# Mutating a nanobody against a DUF1579 protein

A glutamate, lying on a strand beside a phenylalanine and an isoleucine, marks a binding site on the DUF1579 domain-containing protein from Psychrosphaera. Here a 116-residue nanobody is mutated against that target. All structures and binding effects below are computed predictions, not measurements.

Target sequence: MNMKKIYCLLLSITLFCSSPYIHSETSQEEQVHLNLMSNVIGGKWWLGTDSYKVFEWGLGRTQIKMKHFMIEAGNEYIVSEGFFYYSPDSFSIKGISTFQKKGKAPELLEYFGNVENGSLEFIYKSITLDGEIEIYTETWKWVNENQYQWMLVSLEDDIPAKKGVYIRKPN

Starting nanobody: QVQLQESGGGLVQAGGSLRLSCVASGRNLSGLLMVWFRQAPGKERKFVAAIRYGIILYAESVKGRFTISRDNAKNTVHLQMNSLKPEDTAVYYCHSLDPLTGERYWGKGTQVTVSS

Predicted structure:
Amino acid sequence: MNMKKIYCLLLSITLFCSSPYIHSETSQEEQVHLNLMSNVIGGKWWLGTDSYKVFEWGLGRTQIKMKHFMIEAGNEYIVSEGFFYYSPDSFSIKGISTFQKKGKAPELLEYFGNVENGSLEFIYKSITLDGEIEIYTETWKWVNENQYQWMLVSLEDDIPAKKGVYIRKPN
Amino acid sequence: QVQLQESGGGLVQAGGSLRLSCVASGRNLSGLLMVWFRQAPGKERKFVAAIRYGIILYAESVKGRFTISRDNAKNTVHLQMNSLKPEDTAVYYCHSLDPLTGERYWGKGTQVTVSS
């Protein structure tokens, strides 16, 4: 029996058996990114008394759904909804939402971000119906599990930065 | 404390290419949002391209023709401009933004002129 034939047969068997290992490494990386964002799940995240956000798990815990409500004269109404997800091809958190204040035209928001230096850091595009684009940075820096510092900065040079604190209230 | 200096502008015929550079001093560019804007005569300053970490964004009008890149070792951001058109004629500005503090800095600009 030829020794070369024996080695070729053994090599083909070992190559075929190594396929399943690759899937587990991708799954672990995805969980780390979503877990770092998953603290937002549950309760109502208030910015002052005027608005709040709610975050919930979506399909199979593969996305985080968001709704944003505003309070006006004691009445609440929704101004934004969308979702965030981990994008394994770019190793980043992405999101998409719509934003519409009462009586105004809607905007499409596209989020691009990650966890950097212990905060959630986004660049997002706001796209109007006529195709105008505004670009912002948005940072969420945790103070504790129920509080994060929020900062919003427009790329427009005449717009001052906005800062605030989101506080999660129990129901 | 941050100073930005653009270079690489000039006169070029339509269909040509230019490479702009923005060198920073006084601070490391790592972690900043770096942006190219342009302003044509008598018009508003317009977004061209931005880079931060692995995130790159382009204005639709330049997508596929312009490439933004960053060289952290040289503390420099580049804008490679290919297939230039007369409507790309503008002063091009380098802009830095610290997302954690809101601090902004502008370069003095570099003129790009595309002849038809």

Numbering runs sequentially along each chain, not by an antibody scheme. The glutamate is target Glu121. The nanobody approaches with its three binding loops, CDR1 to CDR3, and part of its framework. Each mutant is built on and compared with the template, the best design so far.

## Arg52 to Tyr, Arg104 to Met

Arg52 in CDR2 forms a salt bridge with target Glu121. Arg104 in CDR3 hydrogen-bonds to the target backbone at Ser154 and Glu156 and rests against Asp157. Replacing both decreases predicted affinity. Tyr52 hydrogen-bonds to Glu121 and meets target Ile123, but methionine cannot donate arginine's hydrogen bonds and only grazes the loop. Either change could be responsible.

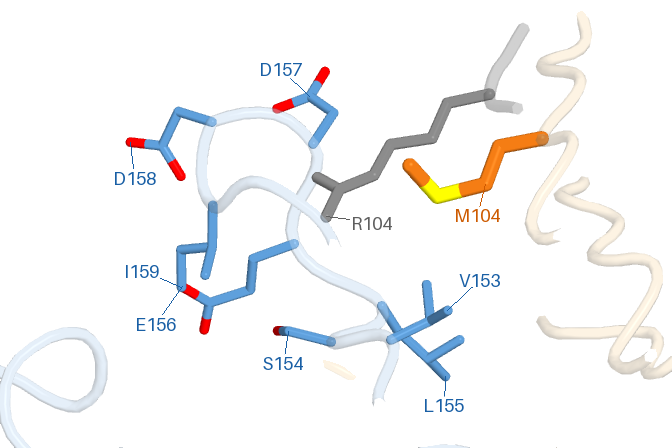
Arg104 to Met beside target Ser154 to Asp157, with the old side chain gray, the new one orange and target residues blue. In every panel, a dashed line is a polar contact in that particular model; the description keeps to bonds found in a majority of the models.

## Arg52 to Val

This mutant changes only the arginine paired with target Glu121. Predicted affinity decreases. Val52 lies against target Ile123, while the nanobody's Ile55 and Arg104 lose contacts. Trading a charge pair for a branched hydrocarbon near an acid may contribute, as may those wider shifts.

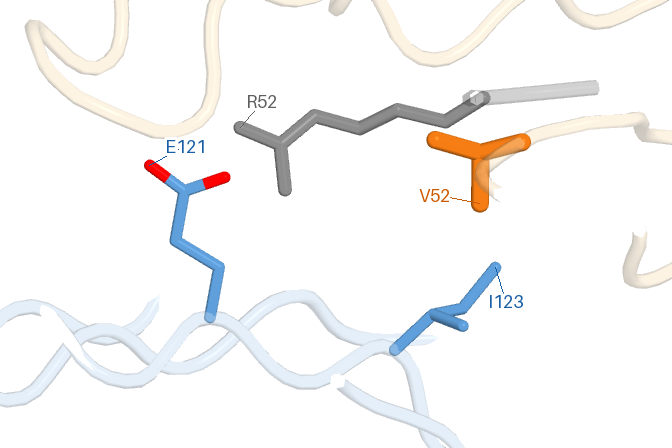
Arg52 to Val near target Glu121 and Ile123.

## Arg52 to Asn, Leu97 to Val

Arg52 again gives up its salt bridge, and CDR3's Leu97, which contacts target Val153, is shortened. Predicted affinity is essentially unchanged, so the template stays. Asn52 hardly reaches the target, while Val97 touches Val153 and Leu155. A small polar residue may be tolerated at 52, or the valine may offset a loss.

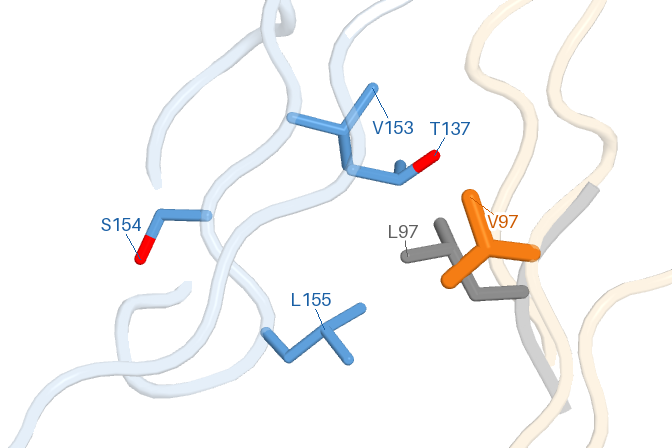
Leu97 to Val near target Thr137, Val153 and Leu155.

## Val35 to Ile, Leu97 to Phe

Val35 in CDR1 and Leu97 sit against target Leu155 and Val153, respectively. Enlarging both brings a large decrease in predicted affinity. No reliable binding arrangement emerges, so crowding of this hydrophobic patch is only a plausible explanation.

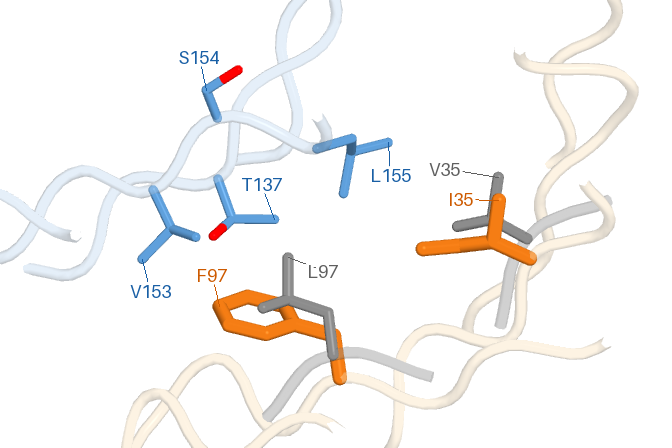
Leu97 to Phe and Val35 to Ile near target Val153 and Leu155.

## Arg104 to Tyr

Arg104 supplies the hydrogen bonds to the target backbone at Ser154 and Glu156. With tyrosine, predicted affinity decreases, and the nanobody's placement is uncertain. A rigid ring may be less able than a flexible polar chain to reach those backbone groups.

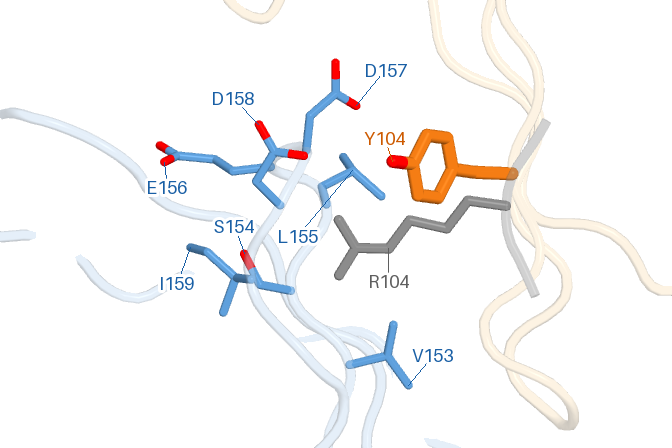
Arg104 to Tyr beside the target stretch from Val153 to Ile159.

## Leu57 to Tyr

Leu57 in CDR2 covers target Phe112, Ile123 and Lys125. The mutation decreases predicted affinity. Tyr57 gains a hydrogen bond to the Ile123 backbone and reaches target Ile135, but leaves Phe112. Leucine's compact shape probably fits this surface better, and an added hydrogen bond need not compensate.

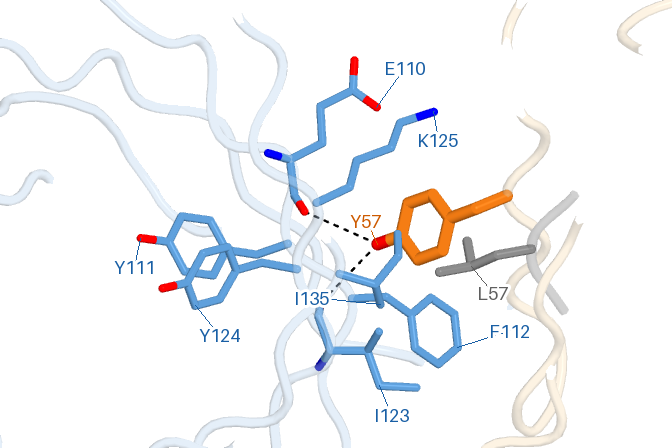
Leu57 to Tyr among target Phe112, Ile123, Lys125 and Ile135.

## Tyr53 to Leu, Leu100 to Ser, Arg104 to Gln

Tyr53 in CDR2 leans on target Glu116, Leu100 in CDR3 skims Glu121, Thr139 and Met151, and Arg104 holds the target loop's backbone. Predicted affinity increases, and this mutant becomes the template. Leu53 and Ser100 make only faint contact, Gln104 keeps the Ser154 hydrogen bond, and framework Lys46 gains a salt bridge with target Glu132. No single mutation can take the credit, but position 104 evidently can do without a charge.

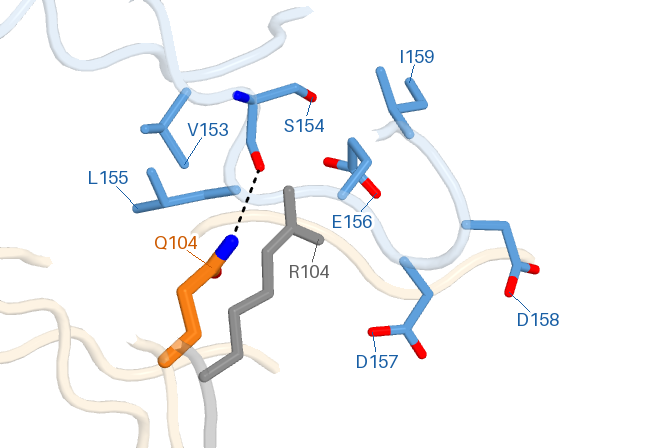
Arg104 to Gln beside target Ser154, Glu156 and Asp157.

## Leu97 to Phe

In the new template, Leu97 touches target Thr137, Val153 and Leu155. Phenylalanine sharply decreases predicted affinity. The ring meets the same residues, but Gln104 loses its hydrogen bond and framework Arg45 its salt bridge with target Asp157. The extra bulk probably displaces neighboring parts of the interface.

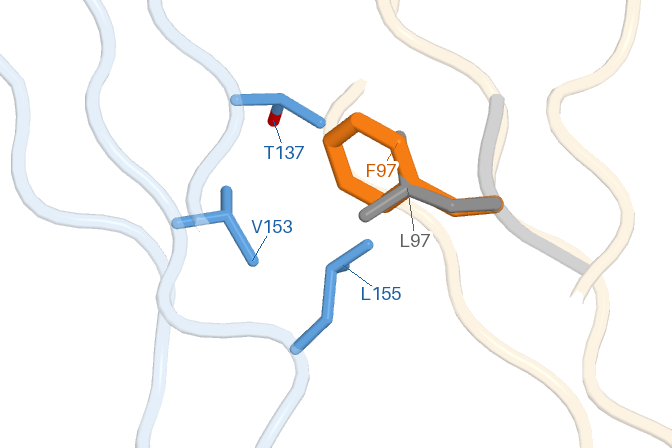
Leu97 to Phe against target Thr137, Val153 and Leu155.

## Leu33 to His

Leu33 in CDR1 rests on target Ile123. A decrease in predicted affinity follows this mutation. His33 contacts target Thr137 instead, and the Arg45 salt bridge disappears. A polar ring is probably a poorer partner than leucine for isoleucine's hydrocarbon.

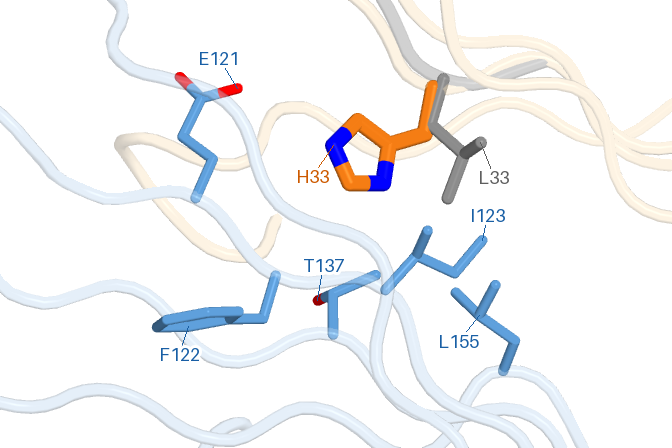
Leu33 to His near target Ile123 and Thr137.

## Ile55 to Phe, Gln104 to Pro

Ile55 in CDR2 fits against target Phe112, Gly113 and Ile123, while Gln104 bonds to the backbone of target Ser154. Predicted affinity decreases greatly, with no dependable model of the complex. Phenylalanine may be too large, and proline both removes a hydrogen-bond donor and constrains the loop, but their effects cannot be separated.

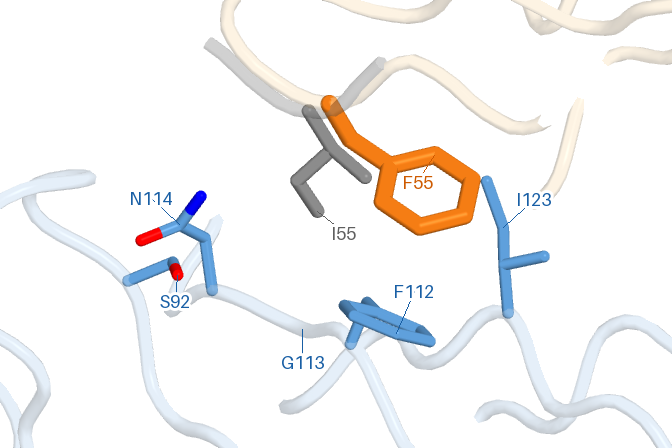
Ile55 to Phe near target Phe112, Gly113 and Ile123.

## Leu97 to Tyr, Gly102 to Ile, Gln104 to Ala

All three positions lie in CDR3. Leu97 contacts target Thr137, Val153 and Leu155, Gly102 brushes Met151 and Val153, and Gln104 bonds to Ser154. Together the mutations cause a steep decrease in predicted affinity. The binding geometry is unresolved, although another ring at 97 is a reasonable suspect, alongside bulk at 102 and the missing donor at 104.

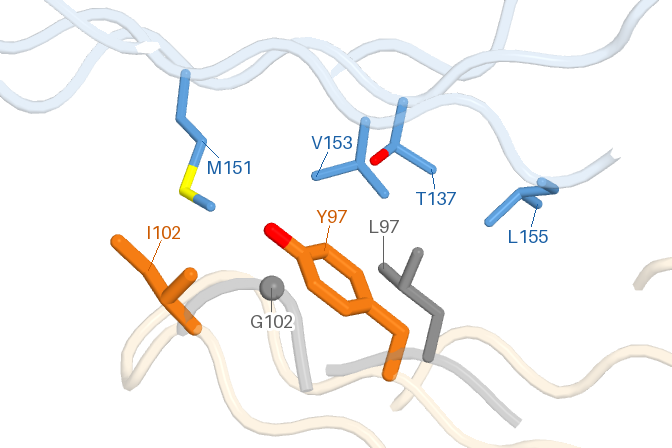
Leu97 to Tyr and Gly102 to Ile near target Thr137, Met151, Val153 and Leu155.

## Gly54 to Asn, Leu97 to Val

Gly54 in CDR2 has no stable target contact, whereas Leu97 spans target Thr137, Val153 and Leu155. Predicted affinity increases, and both mutations enter the template. Asn54 hydrogen-bonds to the target backbone at Ser90 and Phe91, and Val97 retains Leu155. The amide may add an anchor while valine eases a tight fit, though neither is tested alone.

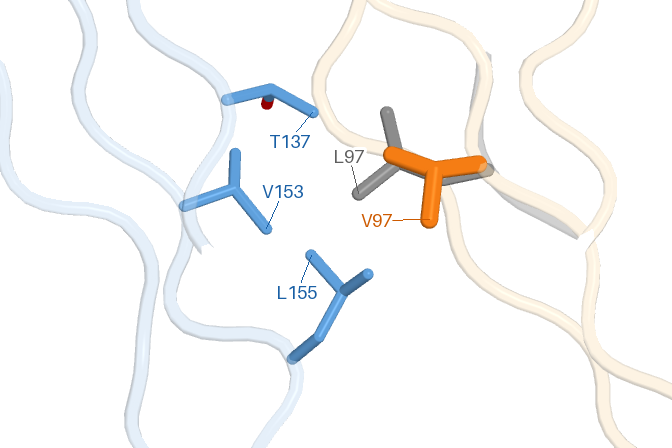
Leu97 to Val near target Thr137, Val153 and Leu155.

## Pro99 to Phe

Pro99 in CDR3 lies against target Glu121, and its backbone hydrogen-bonds to target Thr139. Phenylalanine increases predicted affinity and is carried forward. Phe99 preserves both contacts and adds target Phe122 and Thr137, while framework Trp106 gains a hydrogen bond to target Asp158. The ring probably covers surface that proline leaves open.

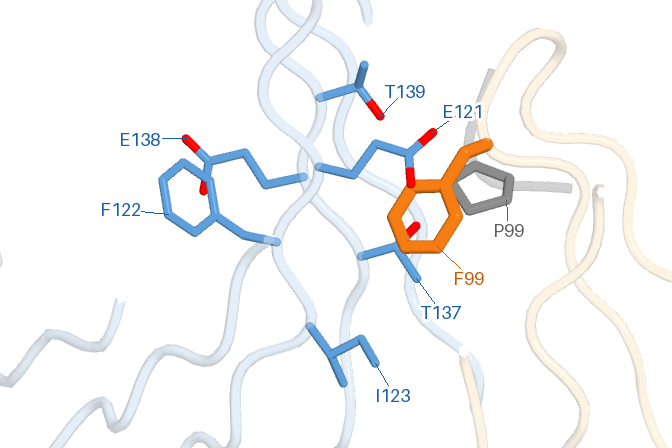
Pro99 to Phe among target Glu121, Phe122, Thr137 and Thr139.

## Leu57 to Phe

Leu57 now contacts target Phe112 and Ile123. In this mutant, predicted affinity decreases. Phe57 keeps both partners and adds target Lys125, but nearby Leu53 and Ile55 lose touch with target Glu116 and Gly113, respectively. As with tyrosine, a ring seems to fit less well, here perhaps by shifting CDR2.

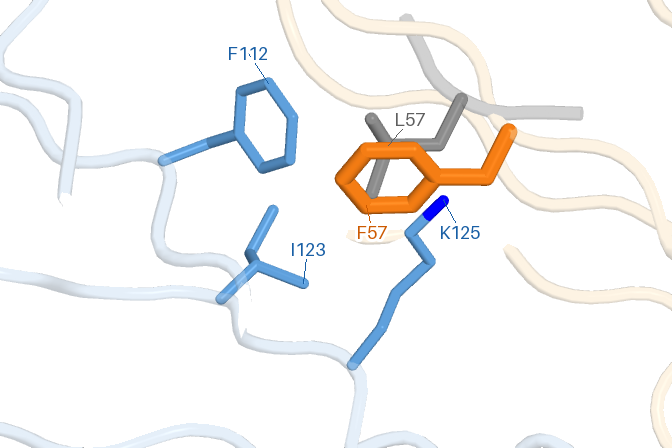
Leu57 to Phe against target Phe112, Ile123 and Lys125.

## Arg52 to Ser, Asn54 to His

Arg52 pairs with target Glu121, and Asn54 hydrogen-bonds to target Asn114 and the backbone of Ser90 and Phe91. Predicted affinity holds about level, and the template is retained. Ser52 makes no lasting contact, while His54 rests on Asn114 and hydrogen-bonds to target Glu116. These new contacts may compensate, and again the salt bridge proves dispensable in combination.

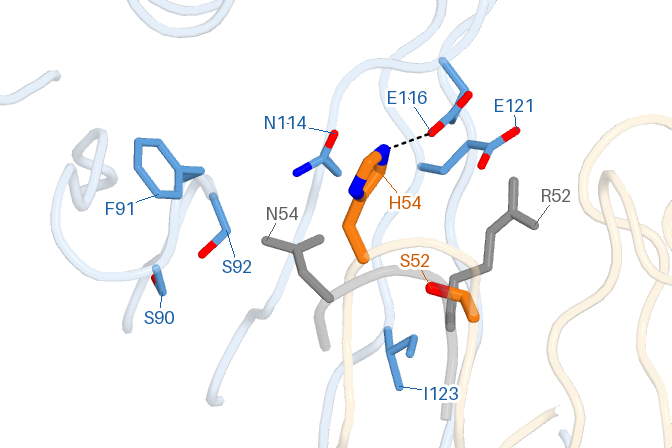
Asn54 to His and Arg52 to Ser near target Ser90, Phe91, Asn114, Glu116 and Glu121.

## Asn28 to Ser

Asn28 in CDR1 has no consistent contact with the target. Serine leaves predicted affinity about the same and is not adopted. It also stays clear of the interface, which likely explains the indifference.

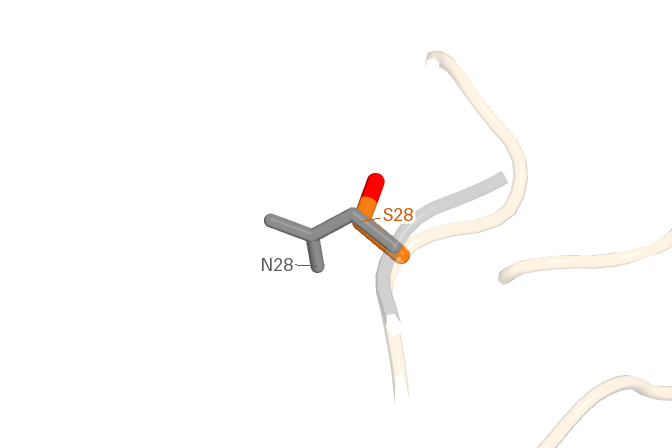
Asn28 to Ser, with no target residue close enough to draw.

## Leu57 to Phe, Gly102 to Tyr

Leu57 sits on target Phe112 and Ile123, and Gly102 just reaches target Met151 and Val153. The decrease in predicted affinity is large. Phe57 leaves Phe112, and Tyr102 presses against Met151 and Val153, while Phe99 loses target Phe122 and its hydrogen bond to Thr139. Because Phe57 alone costs less, Tyr102 probably adds to the damage by disturbing CDR3.

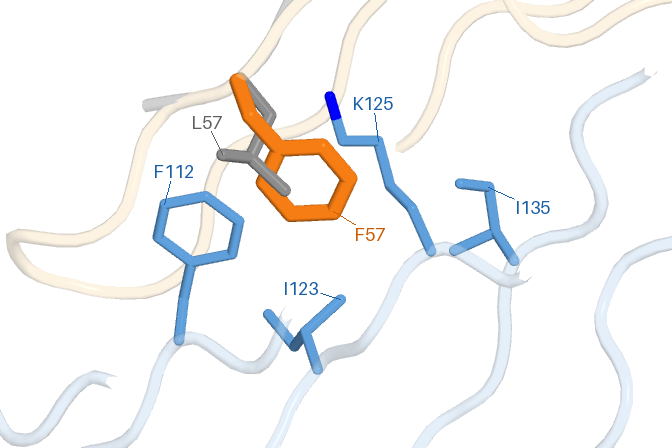
Leu57 to Phe near target Phe112, Ile123, Lys125 and Ile135.

## Asn54 to Gly, Phe99 to Pro

Asn54 bonds to target Ser90, Phe91 and Asn114, and Phe99 covers target Glu121, Phe122 and Thr137. Restoring the original residues decreases predicted affinity. Gly54 loses the hydrogen bonds, and Pro99 keeps only Glu121 and the backbone bond to target Thr139. This supports the pair's value without apportioning it.

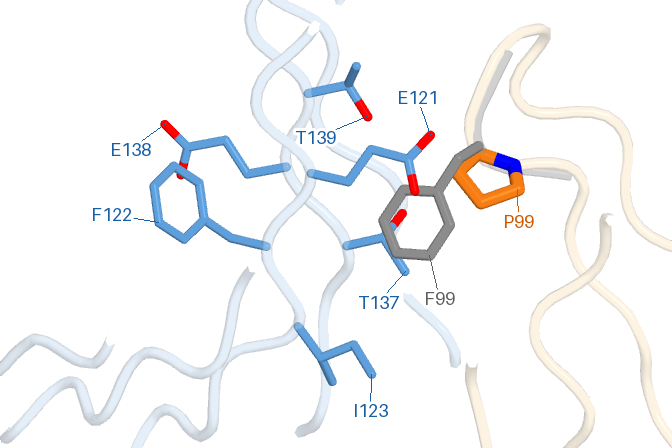
Phe99 to Pro near target Glu121, Phe122, Thr137 and Thr139.

## What the target wants from a binder

The best design is the template formed by Pro99 to Phe, which also carries Leu53, Asn54, Val97, Ser100 and Gln104. Its predicted affinity is far higher than that of the starting nanobody, and its interface is modelled with confidence.

Final nanobody: QVQLQESGGGLVQAGGSLRLSCVASGRNLSGLLMVWFRQAPGKERKFVAAIRLNIILYAESVKGRFTISRDNAKNTVHLQMNSLKPEDTAVYYCHSVDFSTGEQYWGKGTQVTVSS

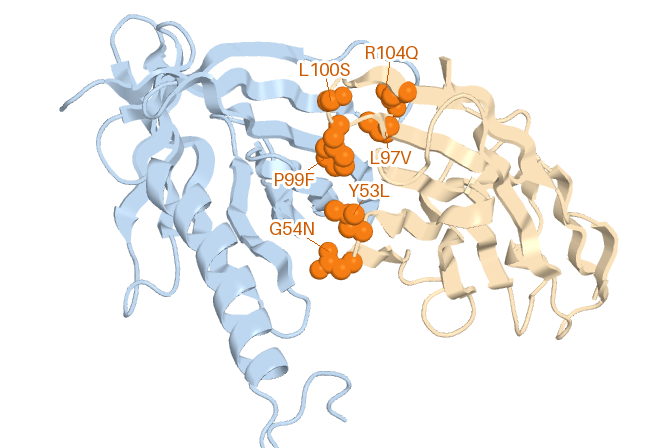
The final complex, with the target pale blue, the nanobody pale orange and side chains that differ from the start as orange spheres.

The predictions favor aliphatic side chains at nanobody positions 33, 55 and 57, over target Ile123 and Phe112, and a compact one at 97, against target Leu155. Phenylalanine suits position 99, where it reaches target Phe122 and Thr137, and this is the only improvement traced to a single mutation. Framework Phe37 and Phe47 add hydrophobic contacts with target Leu155 and Ile135.

Around this core, the favored designs place hydrogen-bonding side chains: asparagine or perhaps histidine at 54, near target Asn114, and glutamine or arginine at 104, toward the backbone of target Ser154. Arg52 remains paired with target Glu121, although small polar replacements are tolerated alongside other mutations.

The predictions disfavor rings at 57 and 97, histidine at 33, valine at 52, tyrosine at 104 and, on the evidence of combined mutants, bulk at 102. A larger side chain appears useful here only where it leaves its neighbors' contacts intact.